Designing a nanobody against a DUF2185 protein from Silvimonas

How can a binder cover hydrophobic side chains when acidic ones lie all around them? Burying a nonpolar surface is usually favorable, but taking water away from a carboxylate is costly unless a new partner replaces it. This site on a DUF2185 domain-containing protein from Silvimonas poses that problem. All structures and binding effects described here come from computation rather than experiment.

The target sequence: MASSENQNNEQLDAKYSAHCIVSNRVLKDGARVGFLYREAADRDDDSGWCITAGDESQDYMDDVTNVSYVTLSAVLKCDSTIMNLLDSEVGAEYVRVGSSALFVRA

The starting nanobody: QVQLQESGGGLVQAGGSLRLSCAASGNIYGIGSMGWYRQAPGKEREFVAGIRLGGFERYADSVKGRFTISRDNAKNTVYLQMNSLKPEDTAVYYCAVYARTPGQPGVWRRYWGQGTQVTVSS

A model of the two together, with the target as the first chain:
């Protein structure tokens, strides 16, 4: 059981080792991802993903301390429902449907 | 729901400078990444510069060291200071903004400006 979980975490960390920009609403405050979009990246370790809860106020988002740069695997440990979206092309944009596990392209 | 208005384009000689502005207006509840793209005749639109969430700046290799992006969050405006301009910088420049508006689920969208022409003569 514990060995299986450790192997899964190691596989997740290895596959999703690229970094993303994420709102601390998701990373630290327990909010589910509500909106994510992929931009071109200029570094090898950057996936280009920008990930938010989708409910953040403008004042919250304007404060740079409310945003983190972490691995995609760290975000997936907070909200795994976005996993199948992360292979999408640069320019992809997704919005969560209500409170469901489903996303639609924006 | 959101309009983007670019300004600051024009004709300039090589080595010169221009400053582009793009103001976002409308019923905006939040702004994400802001940036600039350009399209020269017969070419695909290409990324120029962006300010991502958290203030992270990004630049295309072709403009690094010459162009500077900035934003004024109180005015919902993004700027592109273009120095040491070259004829190959000639293009229509478009701003692009991710913005959240009120209403239906999924109200985050990327919005594009109409474009402003930059022409650099040799």
């Amino acid at each position: 059981m514990a060995s299986s979980e450790n192997q899964n975490n190691e596989q997740l960390d290895a596959k999703y080792s690229a970094h993303c920009i994420v709102s601390n609403r998701v990373l630290k405050d327990g909010a589910r991802v509500g909106f994510l979009y992929r931009e071109a990246a200029d570094r090898d370790d950057d996936s280009g993903w920008c990930i938010t809860a989708g409910d953040e106020s403008q004042d919250y988002m304007d404060d740079v301390t409310n945003v983190s740069y972490v691995t995609l695997s760290a975000v997936l440990k907070c909200d795994s429902t976005i996993m199948n979206l992360l292979d999408s092309e640069v320019g992809a944009e997704y919005v969560r449907v209500g409170s469901s596990a489903l996303f639609v392209r924006a | 729901q959101v309009q983007l208005q670019e300004s600051g384009g024009g004709l300039v000689q090589a080595g010169g400078s221009l400053r582009l502005s793009c103001a976002a207006s409308g019923n905006i509840y939040g702004i994400g990444s802001m940036g600039w793209y350009r399209q020269a005749p017969g070419k695909e639109r290409e990324f120029v510069a962006g300010i991502r969430l958290g203030g992270f700046e990004r630049y295309a290799d072709s403009v690094k060291g010459r162009f500077t992006i900035s934003r004024d969050n109180a005015k919902n405006t993004v700027y592109l200071q273009m120095n040491s301009l070259k004829p190959e910088d000639t293009a229509v420049y478009y701003c692009a903004v991710y913005a959240r508006t009120p209403g239906q689920p999924g109200v985050w969208r990327r919005y594009w400006g109409q474009g402003t022409q930059v022409t650099v003569s040799s």

Residues are numbered sequentially along each chain, not by an antibody convention. CDR1, CDR2 and CDR3 are the nanobody's binding loops, and every mutation is made in the nanobody, on the best design so far.

1. Leu53 in CDR2 rests against the target's Ile21 and Met61. What happens with valine in place of Leu53? The variant ranks lower and cannot be placed reliably on the target. Valine is shorter and branches closer to the backbone, so it probably fills this hydrophobic space less well.

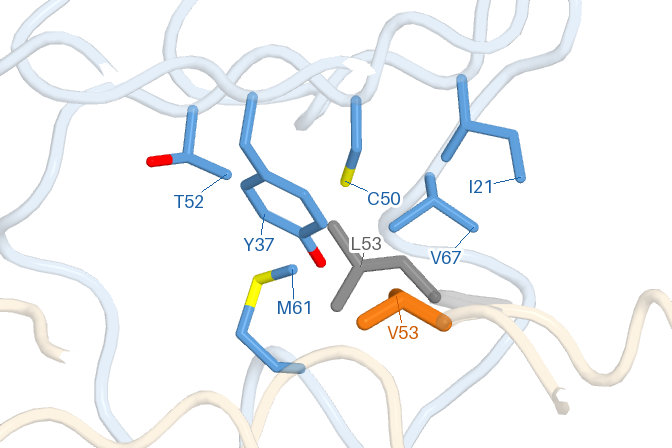
Valine in place of Leu53 near target Ile21 and Met61, with the old side chain gray, the new one orange and target residues blue. Dashes in these pictures mark polar contacts in a single prediction; the discussion ignores those that don't recur across predictions.

2. Next door, the binder's Gly54 only grazes target Val64 and Val67. How does tyrosine in place of Gly54 fare? Predicted binding is greatly reduced, and no dependable model of the complex emerges. The ring may lack room, or the loop may need a backbone shape that glycine adopts more easily.

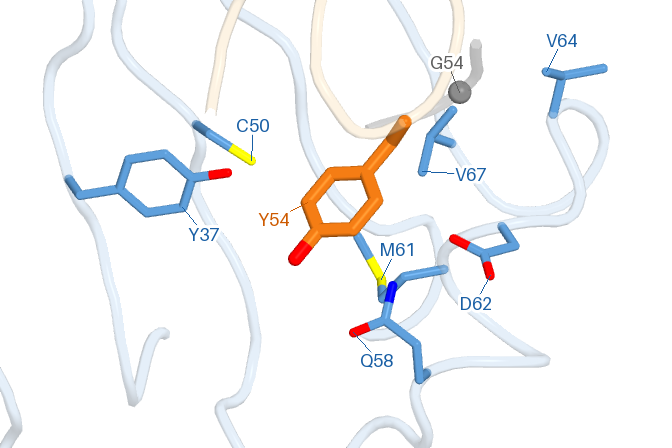
Tyrosine in place of Gly54, with target Met61, Val64 and Val67.

3. Phe56 in CDR2 lies against target Ile21. Does tyrosine in place of Phe56, which adds a hydroxyl, make a difference? Predicted binding is essentially unchanged, and phenylalanine stays. The ring still meets Ile21, while binder Arg58 loses its salt bridge to target Glu39. The hydroxyl appears to find no useful partner.

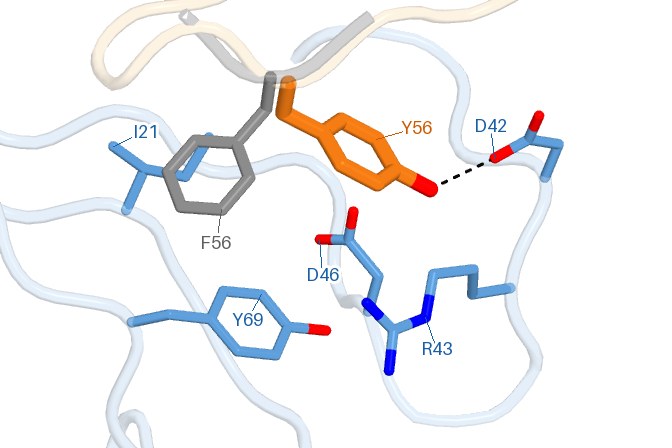
Tyrosine in place of Phe56, with target Ile21, Asp46 and Tyr69.

4. Ile31 in CDR1 brushes target Met61, while Tyr98 in CDR3 contacts target Phe35 and Tyr37 and hydrogen-bonds to Glu93. What of methionine in place of Ile31, together with threonine in place of Tyr98? This is a poorer predicted binder, with an uncertain position on the target. Threonine may be too small and polar for the aromatic patch, but either mutation could be responsible.

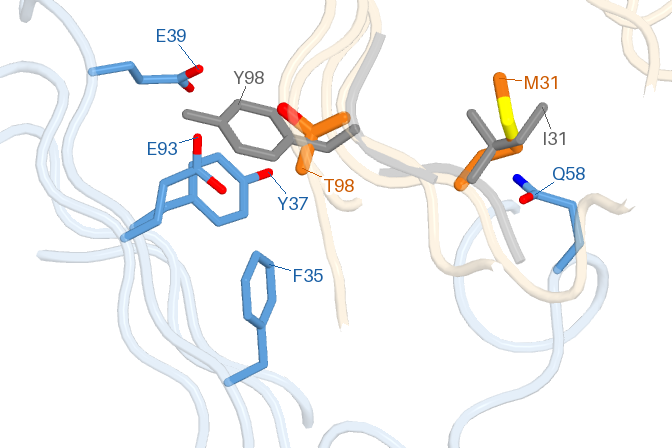
Methionine in place of Ile31 and threonine in place of Tyr98, with target Phe35, Tyr37, Gln58 and Glu93.

5. Gly32 in CDR1 scarcely reaches target Tyr37, and Arg109 in CDR3 has no lasting partner on the target. What follows from alanine in place of Gly32 and glycine in place of Arg109? The variant ranks higher, and both mutations are carried forward. Ala32 meets target Tyr37 and Met61, while Gly109 stays unengaged. Binder Leu53 gains target Cys50 and Thr52, and binder Gly54 forms a backbone hydrogen bond with Met61, although CDR1 loses backbone hydrogen bonds and Phe56 leaves target Ile21. The added methyl may fill a gap, but its effect cannot be separated from the change at 109.

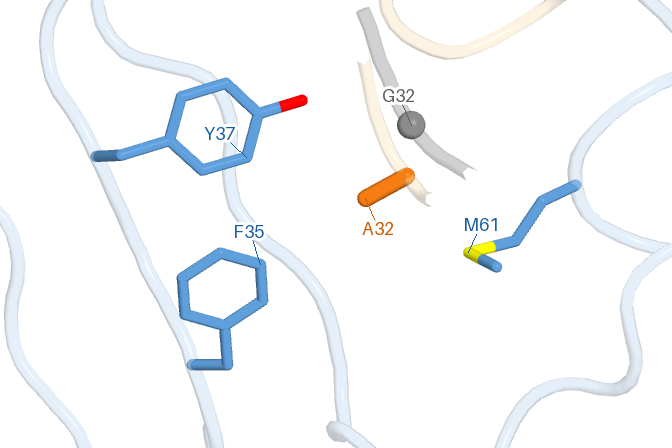
Alanine in place of Gly32, with target Phe35, Tyr37 and Met61.

6. Gly106 in CDR3 makes no consistent contact with the target. Does leucine in place of Gly106 matter? Predicted binding is improved, and the leucine is kept. It only skims target Val95, so the contacts explain little; replacing a flexible glycine may steady the loop.

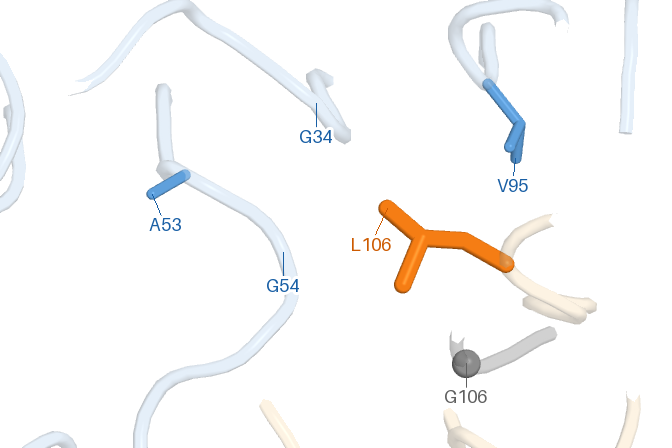
Leucine in place of Gly106, with target Gly34, Gly54 and Val95.

7. Binder Leu53 now sits among target Ile21, Cys50, Thr52, Met61 and Val67. What does tryptophan in place of Leu53 do? The variant is predicted to bind much more weakly. The ring reaches target Ser23, Glu56 and Tyr60 and hydrogen-bonds to the Met61 backbone, but leaves Ile21 and Cys50. Binder Gly54 also loses its backbone bonds to target Met61 and Val64. Taken with the valine result, this suggests a pocket suited to leucine's size and shape.

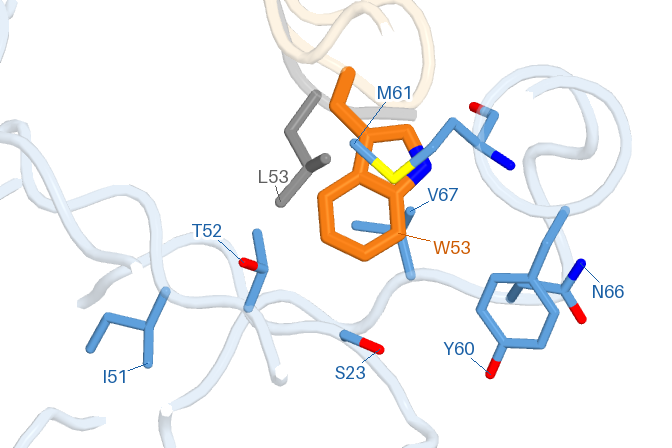
Tryptophan in place of Leu53, with target Ser23, Thr52, Tyr60 and Met61.

8. Ser33 in CDR1 hydrogen-bonds to target Tyr37 and Glu39, and binder Leu106 lightly touches target Val95. Where do alanine in place of Ser33 and glycine in place of Leu106 lead? The pair ranks far lower. Ala33 loses those bonds and only grazes Tyr37, while Gly106 makes fleeting contacts. Undoing the earlier gain at 106 probably explains part of the drop, and the missing serine hydroxyl may explain the rest.

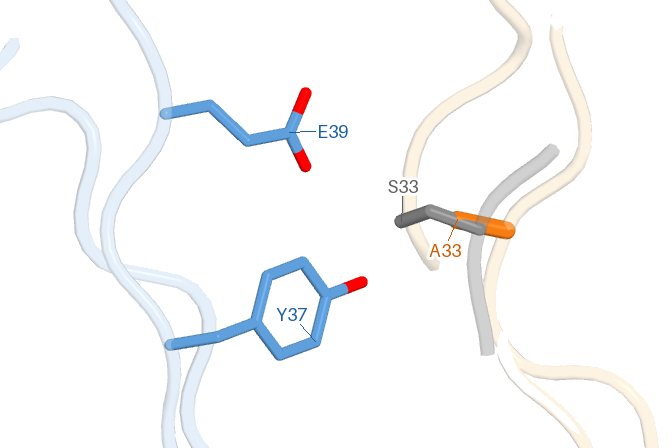
Alanine in place of Ser33, with target Tyr37 and Glu39.

9. Arg58 in CDR2 lies along target Ala40 and Asp42, hydrogen-bonding to the Ala40 backbone. How does this acidic loop receive tyrosine in place of Arg58? The mutation is predicted to be highly damaging. Tyrosine keeps both neighbors and bonds to target Glu39, but the bond to Ala40 goes, as does the contact of binder Trp108 with target Val95. A rigid ring may fit here less well than a flexible chain.

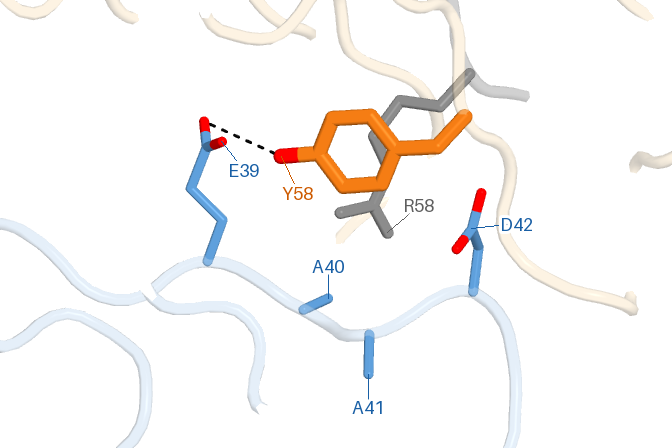
Tyrosine in place of Arg58, with target Glu39, Ala40 and Asp42.

10. In CDR3, Pro105 brushes target Arg96 and Gly98, while Trp108 covers target Phe35, Gly54, Met61 and Val95 and hydrogen-bonds to that glycine's backbone. What about tyrosine in place of Pro105 with histidine in place of Trp108? Predicted binding is reduced. Tyr105 finds no stable partner, and His108 retains only Phe35 and Val95. The smaller ring at 108 is a plausible cause, though losing the proline may also matter.

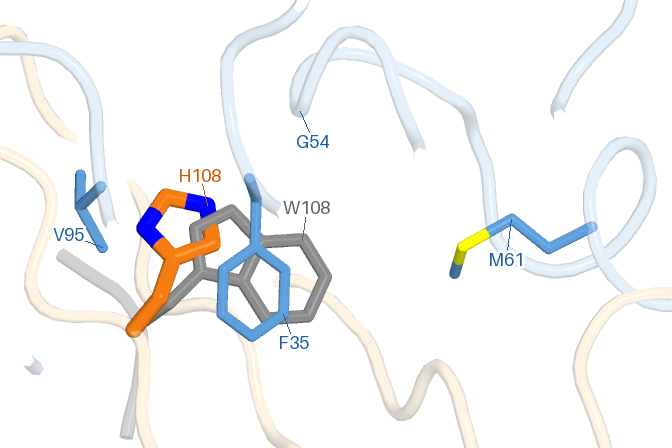
Histidine in place of Trp108, with target Phe35, Gly54, Met61 and Val95.

11. Binder Arg58 still contacts target Ala40 and Asp42, and binder Tyr98 lies on target Phe35, Tyr37 and Glu93. What should we expect from threonine in place of Arg58 and isoleucine in place of Tyr98? The variant is a better predicted binder and becomes the best design so far. Thr58 settles against target Ala41 and Asp42, and Ile98 keeps the aromatic contacts. Binder Phe47 and Phe56 reach target Ala40 and Ile21 respectively, and the backbone of binder Tyr59 bonds to Asp42. A shorter residue at 58 may let the acidic loop approach, but neither mutation is tested alone.

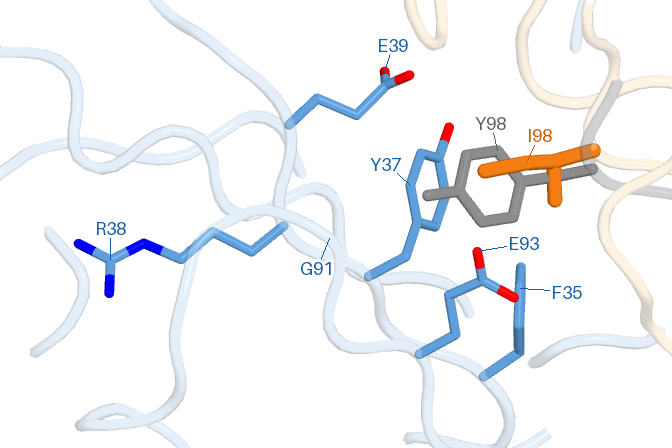
Isoleucine in place of Tyr98, with target Phe35, Tyr37 and Glu93.

12. Binder Trp108 continues to span target Phe35, Gly54, Met61 and Val95. How does another aromatic hydrogen-bond donor, tyrosine in place of Trp108, compare? It ranks far lower, and the model settles on no trustworthy arrangement. Tyrosine probably cannot reproduce both the breadth of the indole ring and the position of its NH.

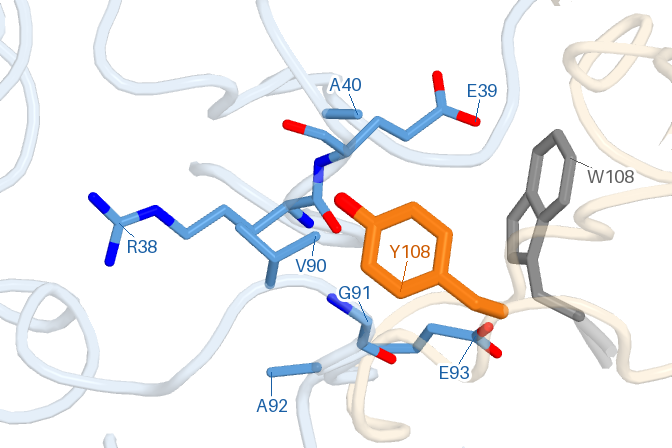
Tyrosine in place of Trp108, overlaid on the earlier design's pose, with target Arg38, Glu39 and Glu93.

13. Binder Thr58 touches target Ala41 and Asp42. What is the effect of phenylalanine in place of Thr58? The variant is a much poorer predicted binder. The ring contacts target Glu39 instead, and the backbone bond from binder Tyr59 to Asp42 disappears. As with tyrosine, an aromatic ring seems to sit badly against this loop.

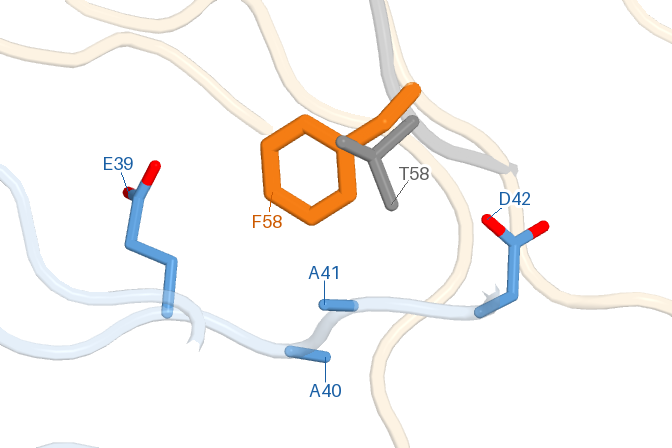
Phenylalanine in place of Thr58, with target Glu39, Ala41 and Asp42.

14. Binder Ser33 still hydrogen-bonds to target Tyr37 and Glu39. What does glycine in place of Ser33 do on its own? Predicted binding is sharply reduced, and the complex is too uncertain for its contacts to be read. Glycine removes the hydroxyl and loosens the backbone, and either could contribute.

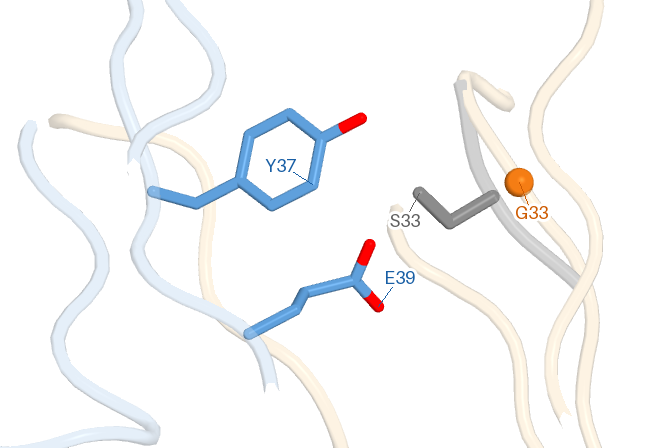
Glycine in place of Ser33, overlaid on the earlier design's pose, with target Tyr37 and Glu39.

15. Tyr29 in CDR1 now makes only glancing contact with target Gln58. How does glutamine in place of Tyr29 turn out? The mutation is predicted to be advantageous and is carried forward. Gln29 has no regular contact with the target. Elsewhere, binder Leu53 gains target Val22, while binder Arg52 and Asn73 lose packing against target Ile21 and Asp62 respectively. These shifts do not clearly explain the gain.

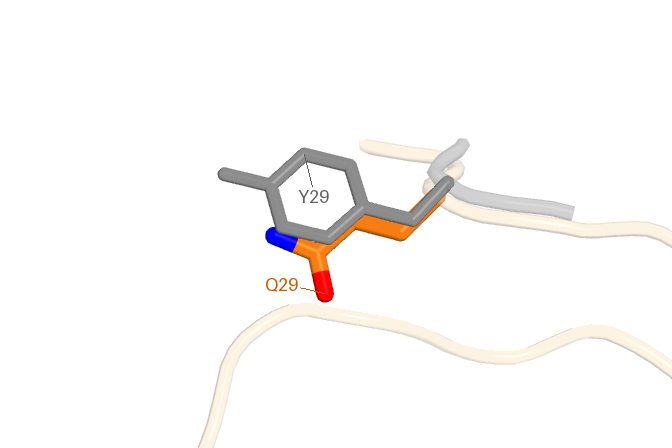
Glutamine in place of Tyr29, with no target residue near enough to draw.

16. With Gln29 present, binder Ser33 leans on target Tyr37 and hydrogen-bonds only to Glu39. How does glycine in place of Ser33 fare in this setting? The variant is again predicted to bind far more weakly, with no reliable placement. The repeat suggests that serine's value holds across both versions of CDR1.

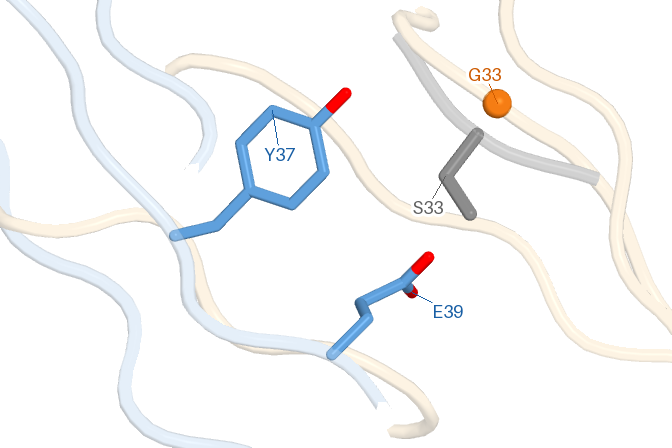
Glycine in place of Ser33, superimposed on the earlier design's pose, beside target Tyr37 and Glu39.

17. Tyr59 in CDR2 bonds through its backbone to target Asp42, and binder Trp108 retains target Phe35, Gly54, Met61 and Val95. What comes of asparagine in place of Tyr59 with leucine in place of Trp108? The variant ranks far lower. Asn59 preserves the backbone bond, but Leu108 loses Met61 and Gly54, including the hydrogen bond. Position 108 is the likelier cause, given the tyrosine result there, although Asn59 may contribute.

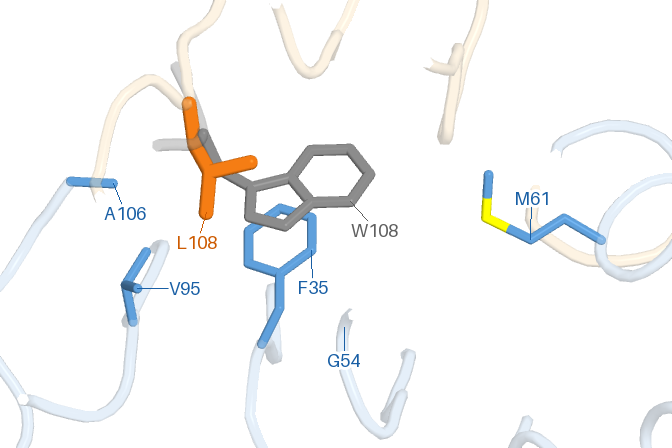
Leucine in place of Trp108, with target Phe35, Gly54, Met61 and Val95.

The best design overall is variant 15, which ranks far higher than the start and has a confidently modelled interface. It carries Gln29, Ala32, Thr58, Ile98, Leu106 and Gly109.

Its sequence: QVQLQESGGGLVQAGGSLRLSCAASGNIQGIASMGWYRQAPGKEREFVAGIRLGGFETYADSVKGRFTISRDNAKNTVYLQMNSLKPEDTAVYYCAVIARTPGQPLVWGRYWGQGTQVTVSS

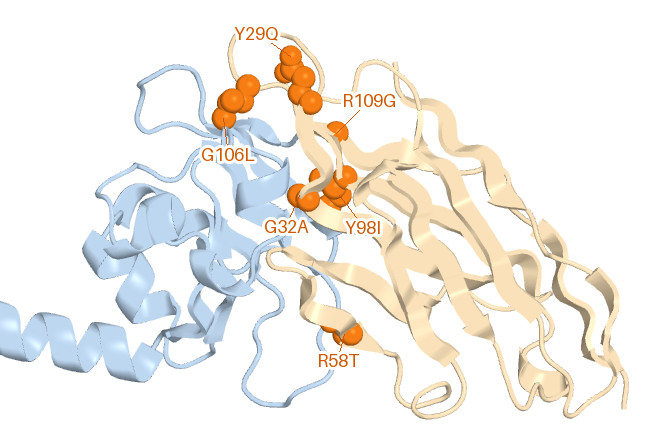
The final complex, with the target pale blue, the binder pale orange and side chains that differ from the start as orange spheres.

So what does this target want from a binder? The predictions favor closely fitted hydrophobic anchors. One is leucine at binder position 53, among target Ile21, Cys50, Met61 and Val67. The other is tryptophan at 108, covering target Phe35, Met61 and Val95 while bonding to the target's Gly54 backbone. They also favor serine at 33, with its hydroxyl toward target Glu39, and glycine at binder position 54.

Alanine at 32 and isoleucine at 98 appear to suit the aromatic patch, and compact threonine at 58 the acidic loop, though each is introduced alongside another mutation. Leucine at 106 and glutamine at 29 each help on their own, for less evident reasons. In the final model, binder Arg52, Lys64, Arg71 and Arg110 pair with the surrounding carboxylates, but no variant tests them.

The predictions argue against aromatic rings at 58, a bulky residue at 54, shrinking or enlarging Leu53, removing the Ser33 hydroxyl, and trading Trp108 for a smaller side chain.